# Shaping a nanobody against an AbrB/MazE/SpoVT family protein

The starting design is a 124-residue nanobody whose CDR3 loop lies across the strands and a helix of its target, an AbrB/MazE/SpoVT family DNA-binding domain-containing protein from the Bacteroidota/Chlorobiota group. Every structure and binding effect described here is computed, not measured.

Target sequence: MATRKRKGMWIKNSSTKPVAIEMATRKVSLSPGQKLLISAEEVRDTTLRANLQVRAISIVRPSSDEEEEALQRYLAGDGPEVAAPEEDVPDPEEL

Starting nanobody: EVQLVESGGGVVQPGGSLRLSCAASGFTFSDYDMYWYRQAAGIERELIAAITSDGGTNYVDSVKGRFTISRDNSENTMYLQMNSLRAEDTGLYYCARGIPVERDGVLVPVILSWGQGTLVTVSS

Co-folded model of the target and the binder:
Amino acid sequence: MATRKRKGMWIKNSSTKPVAIEMATRKVSLSPGQKLLISAEEVRDTTLRANLQVRAISIVRPSSDEEEEALQRYLAGDGPEVAAPEEDVPDPEEL
Amino acid sequence: EVQLVESGGGVVQPGGSLRLSCAASGFTFSDYDMYWYRQAAGIERELIAAITSDGGTNYVDSVKGRFTISRDNSENTMYLQMNSLRAEDTGLYYCARGIPVERDGVLVPVILSWGQGTLVTVSS
């Protein structure tokens, strides 16, 4: 039986301008049309919710448990993948 | 169970071409950004190309103009067309499924799943 826990969510910048959201956990920036994963903890963030309320960003879908776990590992700095670099991956501008 | 299976690797001369495939299963392929990484002997695995769920593409400078990433969501398959191959392109090429996460103003792919790799050898 699945429990009803607060889930993270995918958000999208649904406006025509860059949107910056300074959450208590981190600062994020989205270009128009860009999607970003928001953790289950961050869903309650008052700044994030203000941007949802004014439709600067929109919800795409809830995250999966796998996505939430991966995000939490990355944000905690705990990602022991042989195969995945957890540090600054090049390509913020082009990838 | 999530599976990513690379194929198409082989031995090729400099200037040659190869086309890699990554067959995906166990997840909704069209929901995810997909990536190609490569690893040369004695070097850390490096990201070389990315394709978003909507089909947007990005490449590192060393492969721009030579490599083309693509996807076919109806076939759950990602491809890497590699042209004008060089000796420094030799390595294991990995398919990866991931999500973009922002850190310090930089979008970073966080990898959820890896393939086993396909070997590309460019002999000079």

Numbering runs sequentially along each chain, without an antibody scheme. On the strands, binder I99 and P100 rest against target W10, and binder E102 meets target V28 and S29. On the helix, binder V101, R103, V108 and V110 surround target Y74, while binder Y32 and R97 engage target E67 and E66, respectively. Further contacts reach the target's C-terminal tail.

Each design mutates the incumbent, the best nanobody so far.

## CDR3 between the strands and the helix

Binder R103 leans on target Y74, while binder P109 has no steady contact. How does R103S+P109E alter recognition of the target?

Result: Predicted recognition worsens, and the starting design stays. No reliable pose emerges to show why.

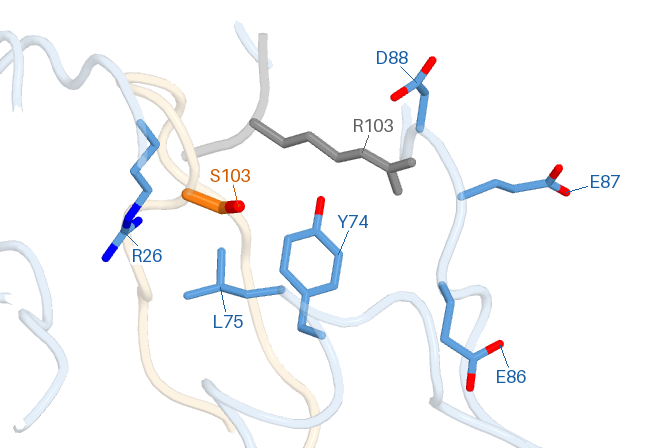
R103S is overlaid on the earlier pose near target R26 and Y74, with the old side chain gray, the new one orange and target residues blue. The close-ups each come from a single predicted structure, whose polar contacts are dashed; some don't hold up in repeat predictions, and the text doesn't count them.

Binder V110 sits against target A70 and Y74, whereas binder P109 lacks a lasting partner. Is binding preserved in P109W+V110F?

Result: No, predicted binding is reduced. The pose is uncertain, though two large rings may crowd the loop.

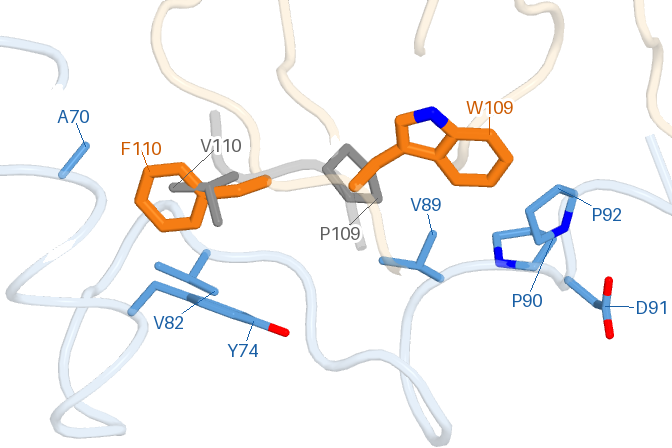
P109W+V110F is shown with target A70, Y74 and V89 to P92.

Binder E102 touches target V28 and S29, hydrogen-bonding to the latter's backbone, and binder R103 touches target Y74. Does the nanobody attach better after E102N+R103S?

Result: Yes, it is predicted to attach far better, and becomes the incumbent. In a shifted pose, N102 grazes target K27, V28 and L36, and S103 hydrogen-bonds to the target backbone at S29 and L30. Binder I99 gains packing against target L37 and E67, and binder Y32 against target W10. Shorter, neutral side chains may let the loop settle more snugly.

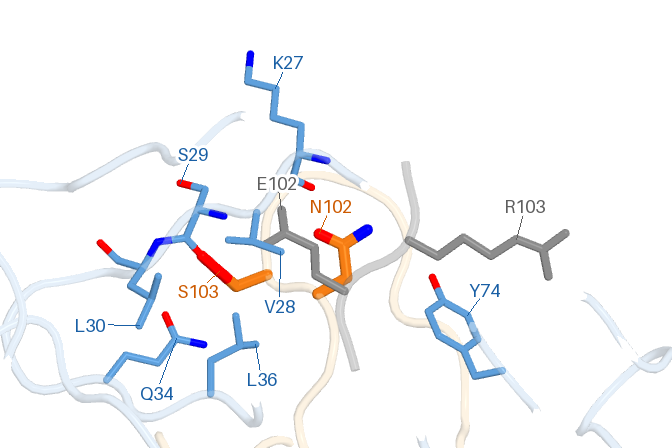
E102N+R103S is shown with target K27 to L30, L36 and Y74.

Binder P100 nestles against target W10, K35 and L36 and shares a backbone hydrogen bond with L37. Binder S103 bonds to the backbone of target S29 and L30. Is P100L+S103F an upgrade or a downgrade?

Result: A large predicted downgrade, so the incumbent stays. No dependable pose is found, but losing proline's rigidity could disturb the backbone pairing.

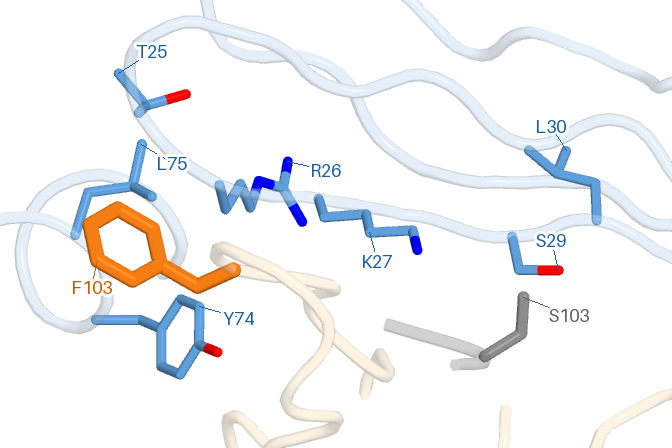
S103F is overlaid on the earlier pose near target S29, L30 and Y74.

## CDR1 and CDR2 away from the contact surface

Neither Y35 nor G56 of the binder steadily touches the target. How would Y35L+G56S fare against the incumbent?

Result: It is predicted to bind better, and both mutations carry forward. Neither new residue makes a steady contact, so the contacts leave the gain unexplained.

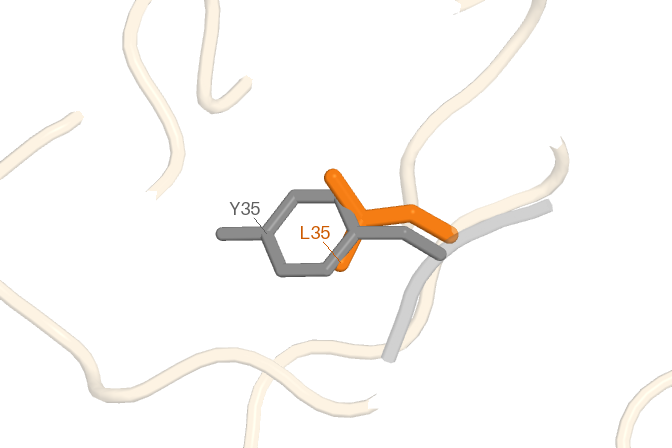
Y35L is shown with no target residue close enough to draw.

## The hydrophobic face of CDR3 and its polar edge

Binder V110 meets target A70 and Y74, and binder L112 lies along target E66 and E67. Is there any binding penalty from V110L+L112H?

Result: Yes, a large predicted penalty, and the pair is dropped. H112 hydrogen-bonds to target E66, but the pose shifts and L110 moves to target E66 and E67. Binder I99 also loses target L71. The new bond probably cannot repay the lost hydrophobic packing.

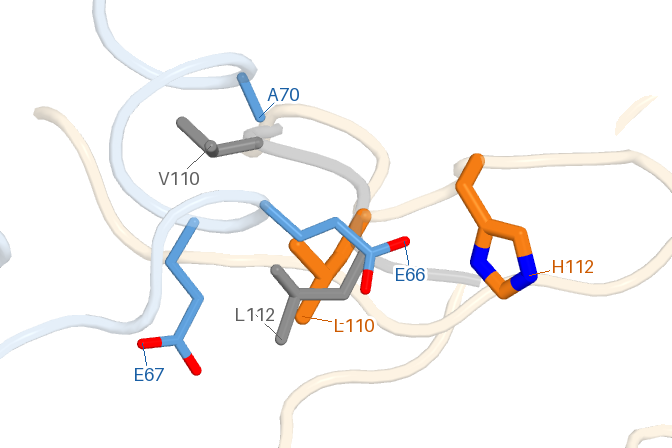
V110L+L112H is shown near target E66, E67 and A70, with the old binder overlaid on the new pose.

Binder I99 contacts target L37, A70 and L71, while binder P100 contacts target W10, L36 and L37. How does I99L+P100D alter recognition?

Result: Predicted recognition worsens sharply. L99 relocates to target W10 and E67, while D100 only brushes target Q34 and L36, without the backbone bond to L37. Binder D31 loses its salt bridge to target K35. A charge and altered branching seem poorly suited to this largely nonpolar patch.

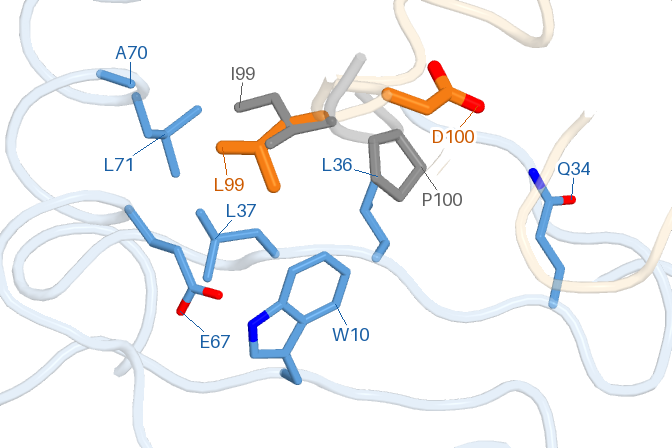
I99L+P100D is shown with target W10, L36, L37 and L71.

Binder V101 touches target Y74, and binder S103 has no steady contact in the current incumbent. Is binding preserved in V101I+S103Q?

Result: Predicted binding is preserved and improved, making this the incumbent. The pose adjusts, with I101 spanning target L37, L71 and Y74, and Q103 hydrogen-bonding to target Y74. Isoleucine's extra carbon may fill space between strand and helix, while glutamine offers a longer polar reach.

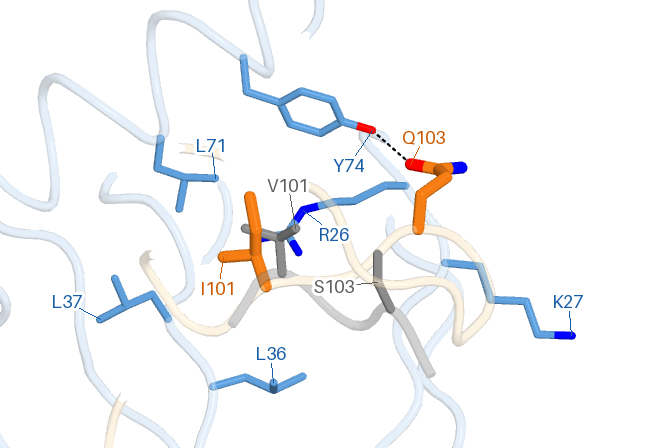
V101I+S103Q is shown with target L37, L71 and Y74.

Binder N102 touches target V28 and hydrogen-bonds with R26 and S29. Binder V110 rests on target A70 and Y74. Does the nanobody attach better after N102T+V110E?

Result: No, it is predicted to attach far less well. E110 keeps the helix contacts and adds a salt bridge to target R73, but T102 merely skims target Q34 and L36. In the shifted pose, binder D104 loses its backbone bond and salt bridge to target K27. Losses along the strand probably outweigh the new charge pair.

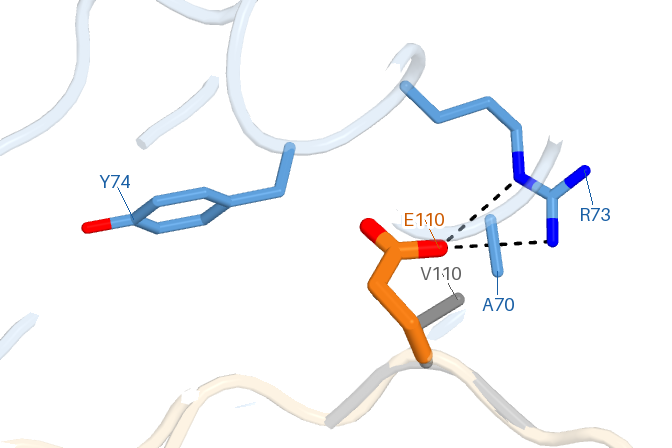
V110E is shown near target A70, R73 and Y74, with the old binder overlaid on the new pose.

Binder V110 and L112 together cover target E66, E67, A70 and Y74. Is V110W+L112F an upgrade or a downgrade?

Result: A large predicted downgrade. W110 additionally reaches target R73, G79 and P80, and F112 reaches target A70. Yet binder D31 and Y32 leave target W10, and the salt bridge to target K35 breaks. The added bulk may lever CDR1 out of position.

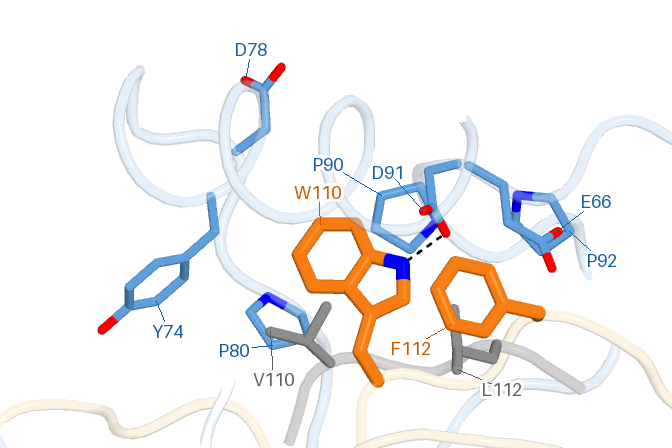
V110W+L112F is shown with target E66, Y74 and P80.

Binder I101 bridges target L37, L71 and Y74, while binder L112 meets target E66 and E67. How would I101V+L112Y fare against the incumbent?

Result: It is expected to bind far worse. V101 keeps target Y74 and bonds through its backbone to target R26, but loses both leucines. Y112 hydrogen-bonds to target E66. As the pose moves, binder P100 stops packing against target L37, suggesting a looser hydrophobic core.

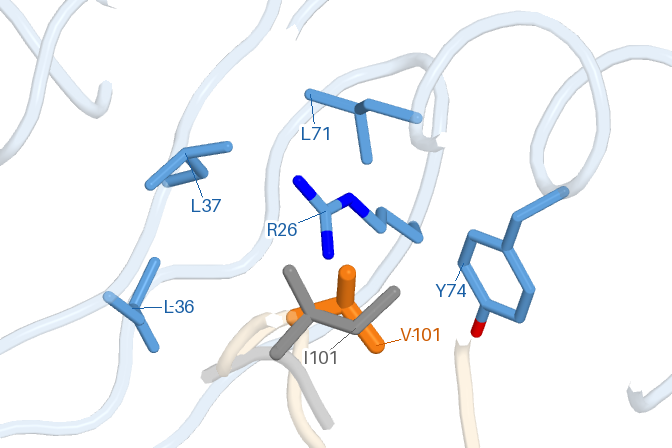
I101V is shown with target R26, L37, L71 and Y74.

## Contacts across the three loops

Binder D31 touches target W10 and forms salt bridges with K35 and R61. Binder D54 hydrogen-bonds to target S31 and touches Q34. Is there any binding penalty from D31N+D54S?

Result: Yes, a heavy predicted penalty. No trustworthy pose emerges, but neutral asparagine cannot form those salt bridges, which may contribute.

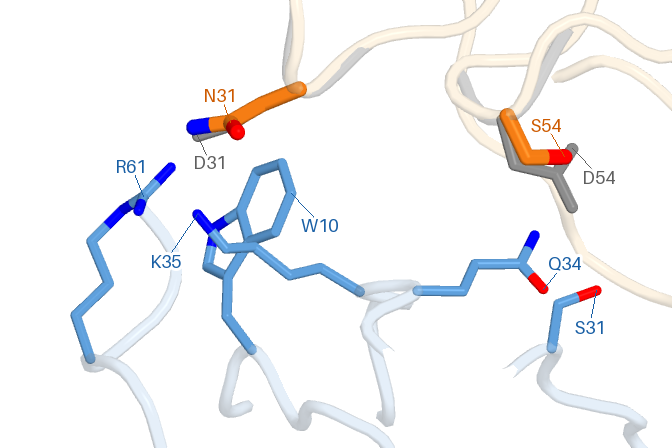
D31N+D54S is overlaid on the earlier pose near target W10, S31, Q34, K35 and R61.

Binder P100 sits against target W10, L36 and L37, while binder P109 just grazes target E81. How does P100D+P109L alter recognition?

Result: Predicted recognition worsens greatly, with no settled pose. Removing two prolines may leave CDR3 too flexible, and aspartate again faces a nonpolar patch.

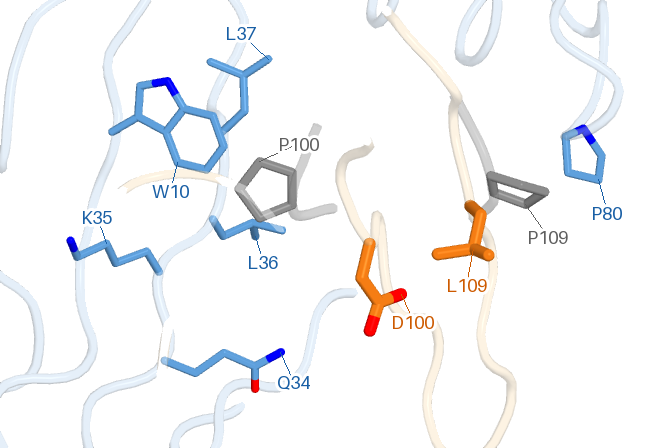
P100D+P109L is shown with target W10, L36, L37 and P80.

Binder D54 engages target S31 and Q34, and binder I99 tucks among target L37, E67, A70 and L71. Is binding preserved in D54Y+I99K?

Result: No, predicted binding falls steeply. The new contacts are uncertain, though burying lysine's charge among leucines is probably costly.

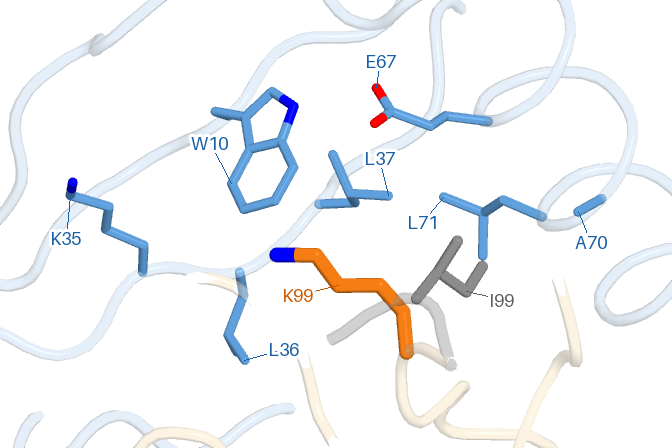
I99K is overlaid on the earlier pose near target L37, E67, A70 and L71.

Binder V110 contacts target A70 and Y74, and binder L112 contacts target E66 and E67. Does the nanobody attach better after V110A+L112D?

Result: No, it is predicted to attach far less well and cannot be placed reliably. Alanine may leave a gap, while aspartate likely repels the two glutamates.

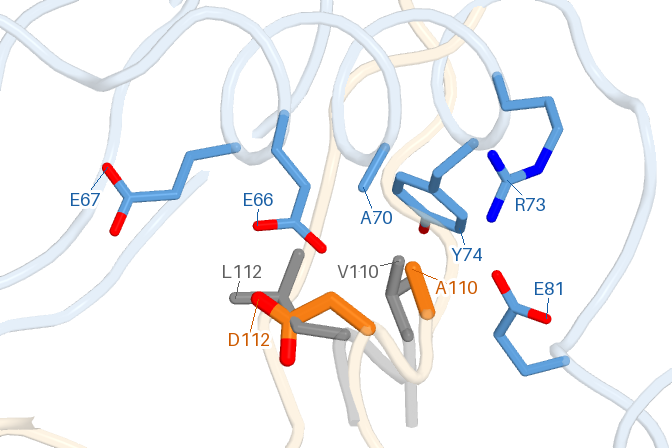
V110A+L112D is overlaid on the earlier pose near target E66, E67, A70 and Y74.

Binder Y32 rests on target W10 and hydrogen-bonds to E67, while binder D54 meets target S31 and Q34. Is Y32R+D54I an upgrade or a downgrade?

Result: A large predicted downgrade, without a clear pose. Losing tyrosine's ring and aspartate's hydrogen bond could each play a part.

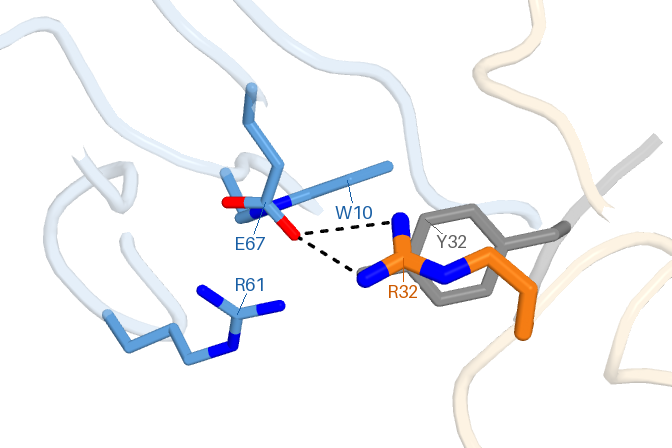
Y32R is shown with target W10, R61 and E67.

Binder I101 touches target L37, L71 and Y74, and binder N102 engages target R26, V28 and S29. How would I101L+N102T fare against the incumbent?

Result: It is predicted to bind far worse. In a shifted pose, L101 misses target L37, and T102 keeps only its backbone bond to target R26. Binder D104 loses its salt bridge to target K27. Side-chain shape appears to matter here even when the chemistry is similar.

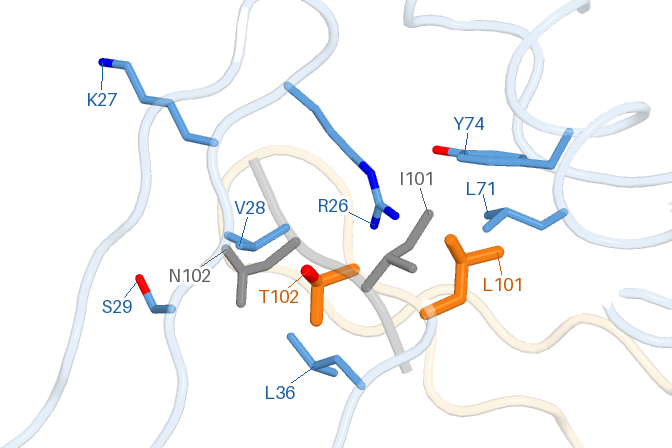
I101L+N102T is shown with target R26 to S29, L71 and Y74.

## The whole interface

The best design carries Y35L+G56S+V101I+E102N+R103Q. It is predicted to bind far better than the start, with a confidently modelled interface.

Final nanobody: EVQLVESGGGVVQPGGSLRLSCAASGFTFSDYDMLWYRQAAGIERELIAAITSDGSTNYVDSVKGRFTISRDNSENTMYLQMNSLRAEDTGLYYCARGIPINQDGVLVPVILSWGQGTLVTVSS

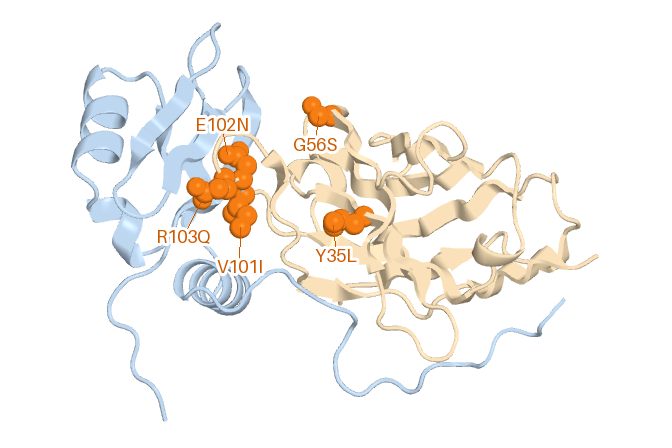
The final complex shows the target in pale blue, the binder in pale orange and side chains that differ from the start as orange spheres.

Because mutations come in pairs, preferences at single positions remain inferences. The predictions favor a closely fitted hydrophobic core, with binder I99, P100 and I101 against target W10, L36, L37, L71 and Y74. Along the helix, they favor modest aliphatic side chains, as in binder V110 and L112, with V108 alongside.

Around this core, they favor neutral polar residues at binder 102 and 103: asparagine toward the target strand and glutamine toward target Y74. Binder D31 pairs with target K35 and R61, binder D104 with target K27, and binder D54 with target S31. Binder Y32 supplies a ring for target W10 and a hydrogen bond for target E67.

The predictions argue against charges at binder 99 or 100, losing P100, and reshaping I101 or N102. They also disfavor bulky or acidic residues at binder 110 and 112, where even added contacts can come at the expense of the rest of the interface.